Q: The target is a GST C-terminal domain-containing protein from Pseudictyota dubia: MQRYAAKKAGFYPTDDIDALVCDECCDTLEEFLLKFPFAAKDEEEKKAKRAEFVKGPMTEISKFIEQKIQDAGGKGFVASGPSVADIMLMVNVKSVESGFMDYINTDFYTNYPGITAVTTAMKEHPKVKAYYDSLN

The starting binder is a nanobody: DVQLQESGGGLVQAGGSLRLSCAASGSVFNILMVGWWRQAPGKEREFVARIRISPNTKLADSVKGRFTISIDSAENTLALQMNRLKPEDTAVYYCFAMGLMFYWGQGTQVTVSS

Computed backbone of the complex, before any changes:
């Protein structure tokens, strides 16, 4: 009775209201992946598609997420502590800041203090830090 | 590092079925989401199906009722059961996972002949 990829890591809220907020934020953060322009015929089209993504979905997602963090006090999404929403946010931000996404500015999130605070804190979470340290 | 490997692709007649599998190797912290995307020649890579850890399954509208996504606990693999296949399902199918990083497989070709 072993399960692929399904893990109970204590990052899903037990409070029903917190769980609804977490799920809403996860759905929104998932849109980053769903709307990302993976394909282009050449570098010129790639640049144009990514510019449209940044102006549209990426900005819309970021504004919504920032507002949710600020509504919760500026340090997370829910009162019960870090959740899968915090991790999904950190992964989205890290993918942009890494420089792997051509034509997308690595400093995009500097305008979003809530996103920056949550991401910074999540990178220092003991379980997260231990995982990244193990890659070296 | 994590590596994802797809299998089960191939050639099938319209109306037929295929079952894709995806196995992970390496160390993966707390997988949040696993799923399948596909890309037909000359088209954007598009979403097919995913499972998120708050037992939440999502399928693209174009495959609802025909495809089923599951985790095979005996094989410890992600599976995509594809039934009533159509020529428009022809694509390279990519396994993906999200944990503390995004992980993508190399892809497996599915070709549906009329």
């Amino acid at each position: 009775m072993q399960r692929y990829a399904a893990k109970k890591a204590g990052f899903y809220p037990t409070d029903d209201i917190d769980a609804l907020v977490c799920d809403e934020c996860c759905d929104t953060l998932e849109e980053f992946l769903l709307k990302f322009p993976f394909a282009a015929k050449d570098e010129e089209e790639k640049k144009a598609k990514r510019a449209e993504f940044v102006k549209g979905p990426m900005t819309e997602i970021s504004k919504f997420i920032e507002q949710k963090i600020q509504d919760a006090g500026g340090k997370g999404f829910v009162a019960s502590g870090p959740s899968v929403a915090d991790i999904m946010l950190m992964v989205n931000v890290k993918s942009v800041e890494s420089g792997f996404m051509d034509y997308i500015n690595t400093d995009f999130y500097t305008n979003y203090p809530g996103i920056t605070a949550v991401t910074t804190a999540m990178k220092e979470h003991p379980k997260v830090k231990a995982y990244y340290d193990s890659l070296n | 590092d994590v590596q994802l490997q797809e299998s089960g692709g191939g050639l099938v007649q319209a109306g037929g079925s295929l079952r894709l599998s995806c196995a992970a190797s390496g160390s993966v912290f707390n997988i949040l989401m696993v799923g399948w995307w596909r890309q037909a020649p000359g088209k954007e890579r598009e979403f097919v199906a995913r499972i998120r850890i708050s037992p939440n399954t999502k399928l693209a509208d174009s495959v609802k009722g025909r495809f089923t996504i599951s985790i095979d606990s005996a094989e410890n693999t992600l599976a995509l059961q594809m039934n009533r296949l159509k020529p428009e399902d022809t694509a390279v199918y990519y396994c993906f996972a999200m944990g503390l990083m995004f992980y993508w497989g190399q892809g497996t070709q599915v070709t549906v002949s009329s």

Where do they meet?

A: On a mostly helical surface. The target offers hydrophobic residues such as L33, F38, M88 and V91, an acidic patch at D27 and E30, and Y131 and Y132 near the chain's end. Numbering is sequential along each chain and follows no antibody scheme. All structures and binding outcomes here are computed, not measured.

Q: I'm thinking about K58R, in the binder's CDR2. Is it worth it?

A: Not for binding; no change is expected. Lysine only grazes target E30 and L34, while arginine forms salt bridges with E30 and E31. Binder F102 loses its packing against target S95, perhaps offsetting them. K58 stays.

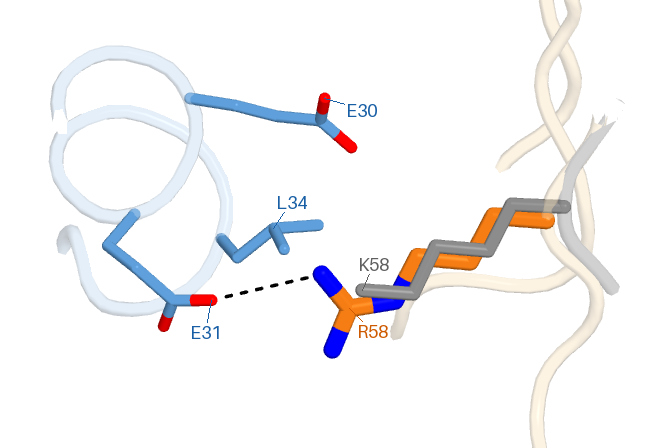
K58R beside target E30, E31 and L34, with the old side chain gray, the new one orange and target residues blue. Each close-up shows one of several predicted models, with close polar atoms joined by dashes; a bond that most other predictions lack is treated as absent in the text.

Q: Does the N30G variant, in CDR1, hold the target more tightly?

A: Yes, in the prediction, and it becomes the best design so far. Asparagine rests against target K7, whereas glycine just brushes Y4 and Y131. The binder shifts, trading a few contacts for new ones: its I31 meets target Y131, and its framework E44 meets target P37 and hydrogen-bonds to the F38 backbone. Glycine's flexibility may permit this seating.

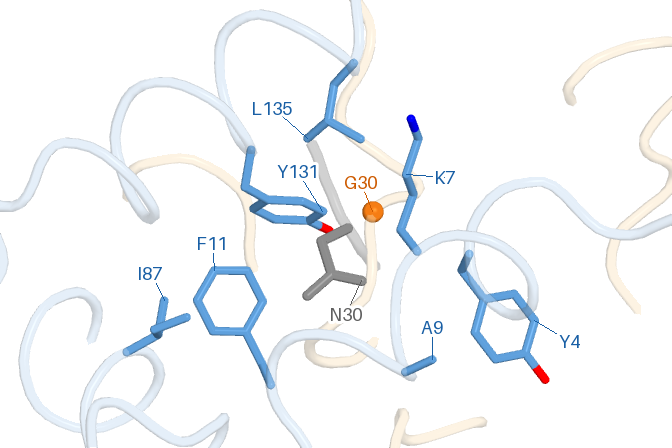
N30G with target Y4, K7 and Y131.

Q: Is R50K, in CDR2, predicted to improve on that design?

A: No, it is a large step backward. Lysine keeps the salt bridge to target E30 but loses arginine's packing against it. The pose moves, and the new binder I31 and E44 contacts disappear. Charge alone seems insufficient; arginine's broad, flat tip may matter too.

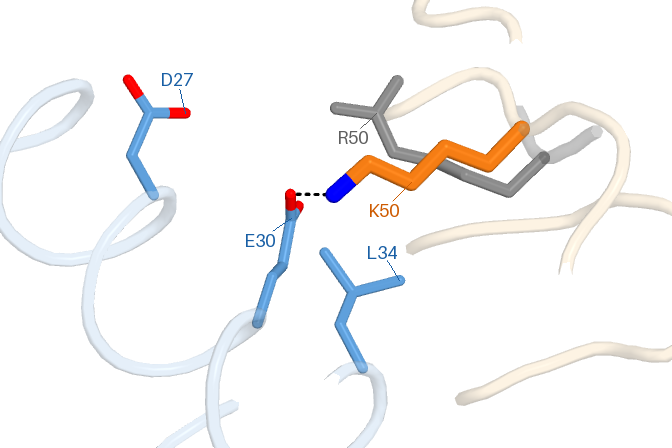
R50K with target D27, E30 and L34.

Q: Are L32M in CDR1 and G99P in CDR3 worth making together?

A: Probably not; binding is predicted to fall sharply. Binder residue 32 moves from target I87 and V91 to V84, I87 and M88. Proline loses glycine's backbone hydrogen bond to target Y132, and the pose shifts. Its ring may constrain the loop badly, though the two swaps cannot be separated here.

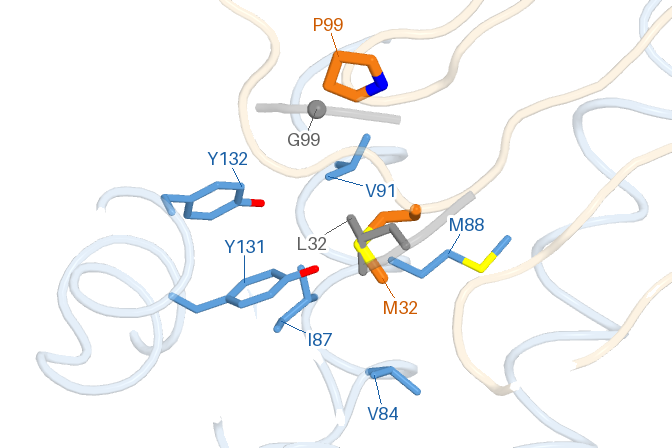
L32M and G99P with target I87, M88, V91 and Y132.

Q: Does F96K, at the base of CDR3, tighten the hold?

A: Seemingly not; the modelled grip loosens greatly. Phenylalanine lies against target L33, while lysine meets F38 instead as the binder moves. A charged side chain is probably a poor substitute for a ring on this hydrophobic patch.

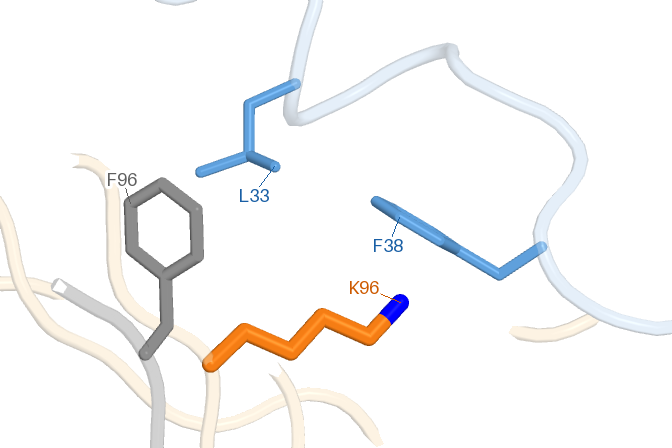
F96K with target L33 and F38.

Q: Is L32V with R50Y predicted to beat the best design so far?

A: No, it is a long step backward. The shorter valine keeps target I87 but loses V91. Tyrosine still lies against target E30 and hydrogen-bonds to it, but cannot form a salt bridge, and the pose shifts. Either swap could be responsible. Taken with R50K, though, this suggests that binder position 50 needs both arginine's charge and its shape.

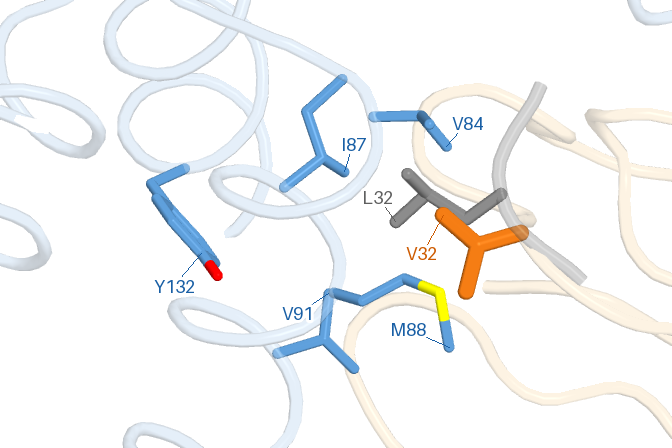
L32V with target I87, M88 and V91.

Q: What about I53H, in CDR2? Is it worth making?

A: Probably not; binding is predicted to fall. Isoleucine touches target K8 and V84; histidine keeps V84 but exchanges K8 for Y12. The binder I31 and E44 contacts that came with N30G are lost, suggesting that the more polar ring disturbs the seating.

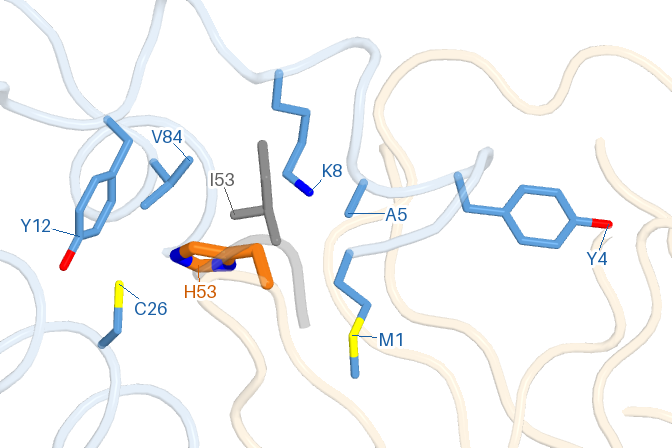
I53H with target K8, Y12 and V84.

Q: Does a design with S27Y in CDR1 and I53E in CDR2 hold on more tightly?

A: Seemingly not; its predicted grip loosens. Serine rests against target L135 and hydrogen-bonds to its backbone, whereas tyrosine only skims Y131. Glutamate leaves target K8 and V84 for Y12 and sits near D23, where the like charges may repel. Binder F29 gains contacts in the shifted pose, but I31 and E44 lose theirs. Neither swap can be blamed alone, and N30G remains the only one carried forward.

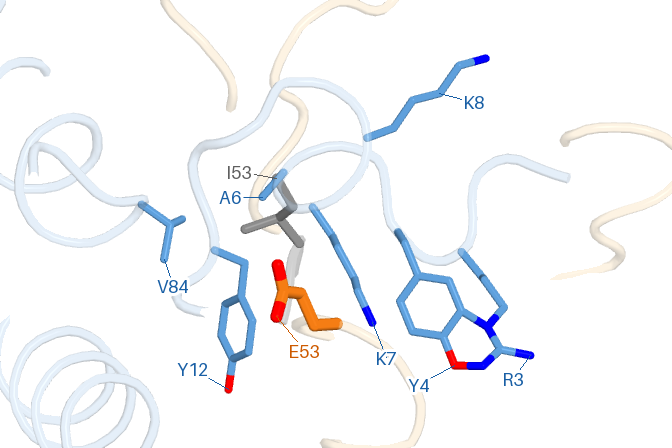
I53E with target K8, Y12 and V84.

Q: Are S54T in CDR2 and G99L in CDR3 together predicted to be an improvement?

A: Yes, an improvement, and both join N30G in the best design so far. The contacts don't explain it. Threonine, like serine, lies against target Y12 and hydrogen-bonds to D23, while leucine keeps glycine's backbone hydrogen bond to target Y132. Neither swap can take the credit alone, but binder position 99 evidently has room for a larger side chain without losing that bond.

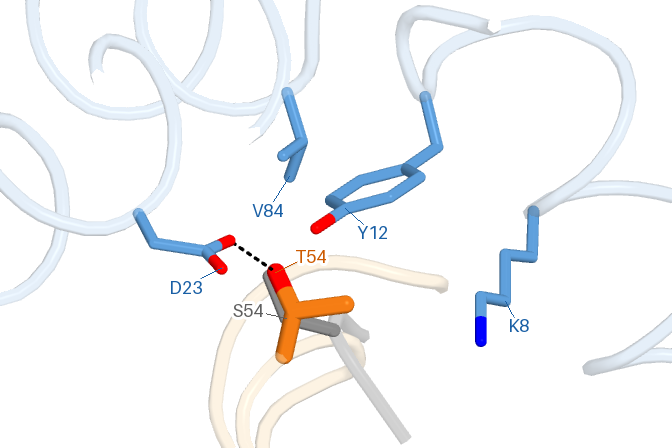
S54T with target Y12 and D23.

Q: I'm considering G30A in CDR1 with F102S in CDR3. Worth it?

A: Probably not; a steep fall in binding is predicted. Binder F102 nestles among target F32, L33, V91, N92, S95 and M101, and its backbone hydrogen-bonds to S95. Serine manages only a glancing contact with V91. Alanine at binder position 30 has no lasting contact, and its neighbor I31 loses its hold on target F11 and Y131. Emptying a largely hydrophobic pocket is a plausible cost, but the change in CDR1 could contribute too.

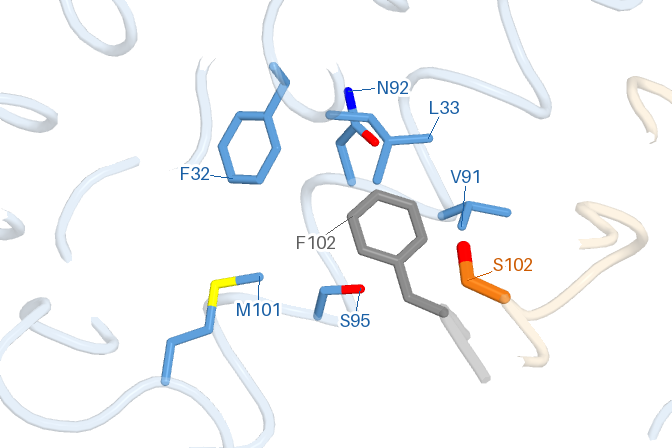
F102S with target F32, L33, V91, N92, S95 and M101.

Q: Does the L100D variant, in CDR3, grip the target more tightly?

A: Seemingly yes, as modelled, and it becomes the best design so far. Aspartate keeps leucine's contact with target Y132 and adds a salt bridge to K94. Binder V28 also comes to rest against target L135, with a hydrogen bond between their backbones. The acid probably suits this spot because it pairs with a nearby positive charge that leucine leaves unused.

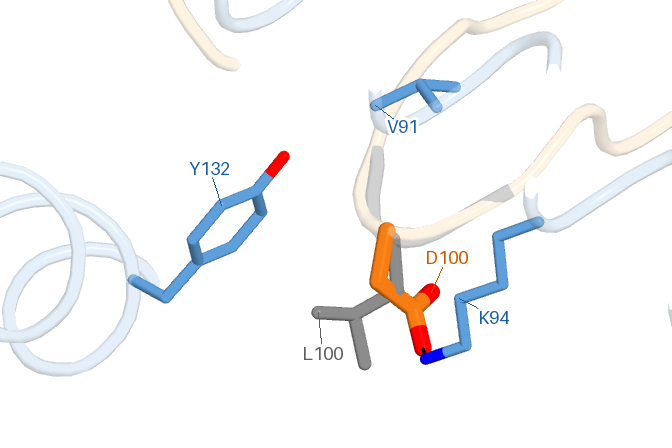
L100D with target V91, K94 and Y132.

Q: Is T54S with F102Y predicted to improve on that?

A: No, it is roughly equal, so neither swap is kept. In the best design so far, binder T54 no longer has a consistent target contact; serine touches target Y12 and hydrogen-bonds to Y12 and D23. Tyrosine fills the same pocket as phenylalanine and adds a hydrogen bond to target N92. These bonds may do little more than replace ones the polar groups would make with water.

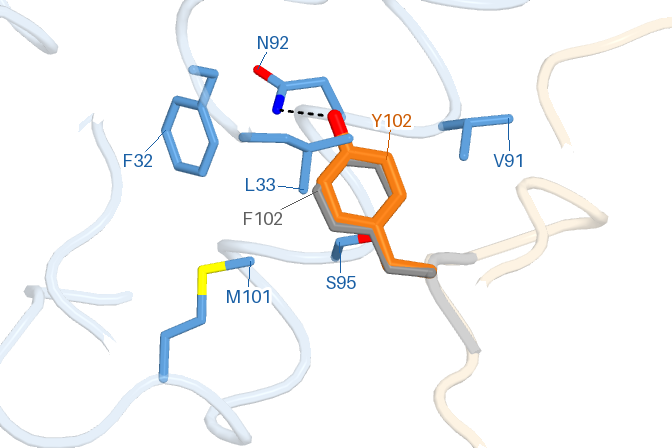
F102Y with target F32, L33, N92 and S95.

Q: Would D100H and F102W be worthwhile as a pair?

A: Probably not; binding is predicted to drop. Histidine stays against target Y132 but gives up the salt bridge to K94, and binder M101 loses its contact with that lysine too. Tryptophan hydrogen-bonds to target N92 but no longer fits closely against it or V91. The lost charge, the bulkier ring or both could be responsible.

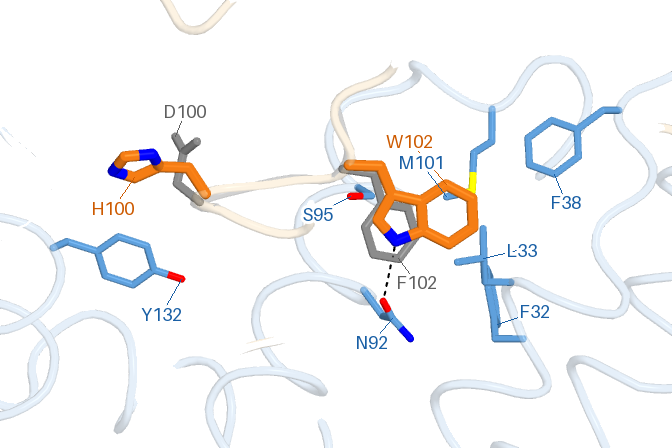
F102W and D100H with target F32, L33, N92, S95 and Y132.

Q: Does F102Y on its own give a tighter hold?

A: Seemingly not; the predicted grip stays similar. Tyrosine again keeps phenylalanine's pocket contacts and adds the hydrogen bond to target N92, while binder M98 loses its contact with target V91. The ring they share appears to matter more than the hydroxyl. F102 stays.

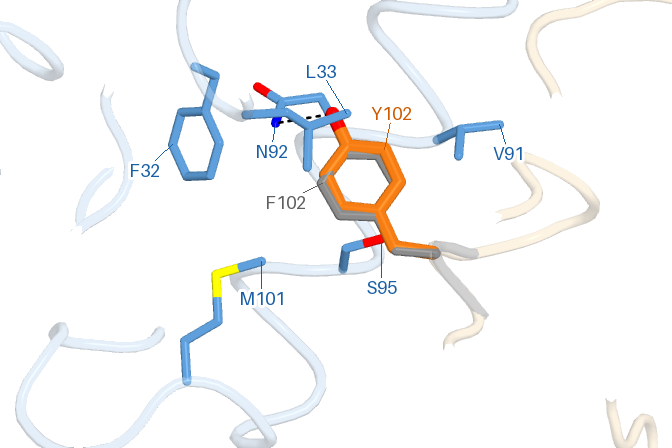
F102Y with target V91, N92, S95 and M101.

Q: Is L32S, in CDR1, predicted to be an improvement on the best design so far?

A: No, it is about equal, and L32 stays. Leucine sits against target I87 and M88, while serine only brushes those two, V84 and Y131. Binder M101 gains a contact with target S95. That may compensate, or leucine may simply contribute little in this pose.

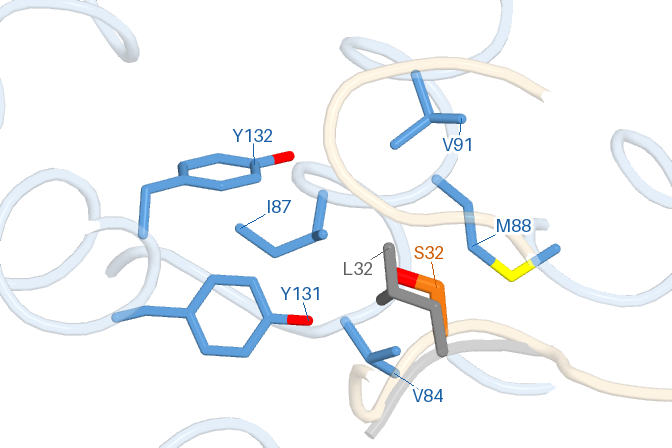
L32S with target V84, I87, M88 and Y131.

Q: Which design comes out best overall?

A: The one carrying N30G, S54T, G99L and L100D. It is predicted to bind far better than the starting nanobody, and its interface is modelled with confidence. Its sequence is: DVQLQESGGGLVQAGGSLRLSCAASGSVFGILMVGWWRQAPGKEREFVARIRITPNTKLADSVKGRFTISIDSAENTLALQMNRLKPEDTAVYYCFAMLDMFYWGQGTQVTVSS

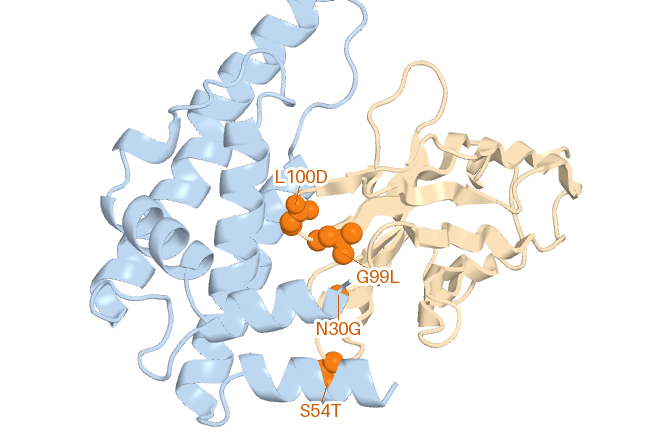
The whole final complex, with the target pale blue, the binder pale orange and the side chains that differ from the start as orange spheres.

Q: So what does this target want from a binder?

A: The predictions favor a hydrophobic center with matched charges around it. At the center, binder position 102 suits phenylalanine or tyrosine, filling the pocket lined by target F32, L33, V91 and M101. Binder F96 and W37 cover target L33, and binder M98 covers target M88 and V91.

Among the charges, the predictions favor arginine at binder position 50 against target E30, alongside binder R52, which bridges to target D27 and E30. Aspartate at binder position 100 pairs with target K94. They also favor glycine at binder position 30, which seems to let I31 reach target Y131 and binder E44 reach the target loop at P37 and F38. Binder position 53 suits isoleucine against target V84, and position 99 accepts leucine, with its backbone bond to target Y132 intact.

The predictions argue against lysine at binder position 50 or 96 and histidine at 53. Tyrosine at 50, glutamate at 53, proline at 99, histidine at 100 and serine or tryptophan at 102 are also suspect, though each appears only alongside another swap. An extra polar contact, as with K58R or F102Y, is not in itself enough for a predicted gain.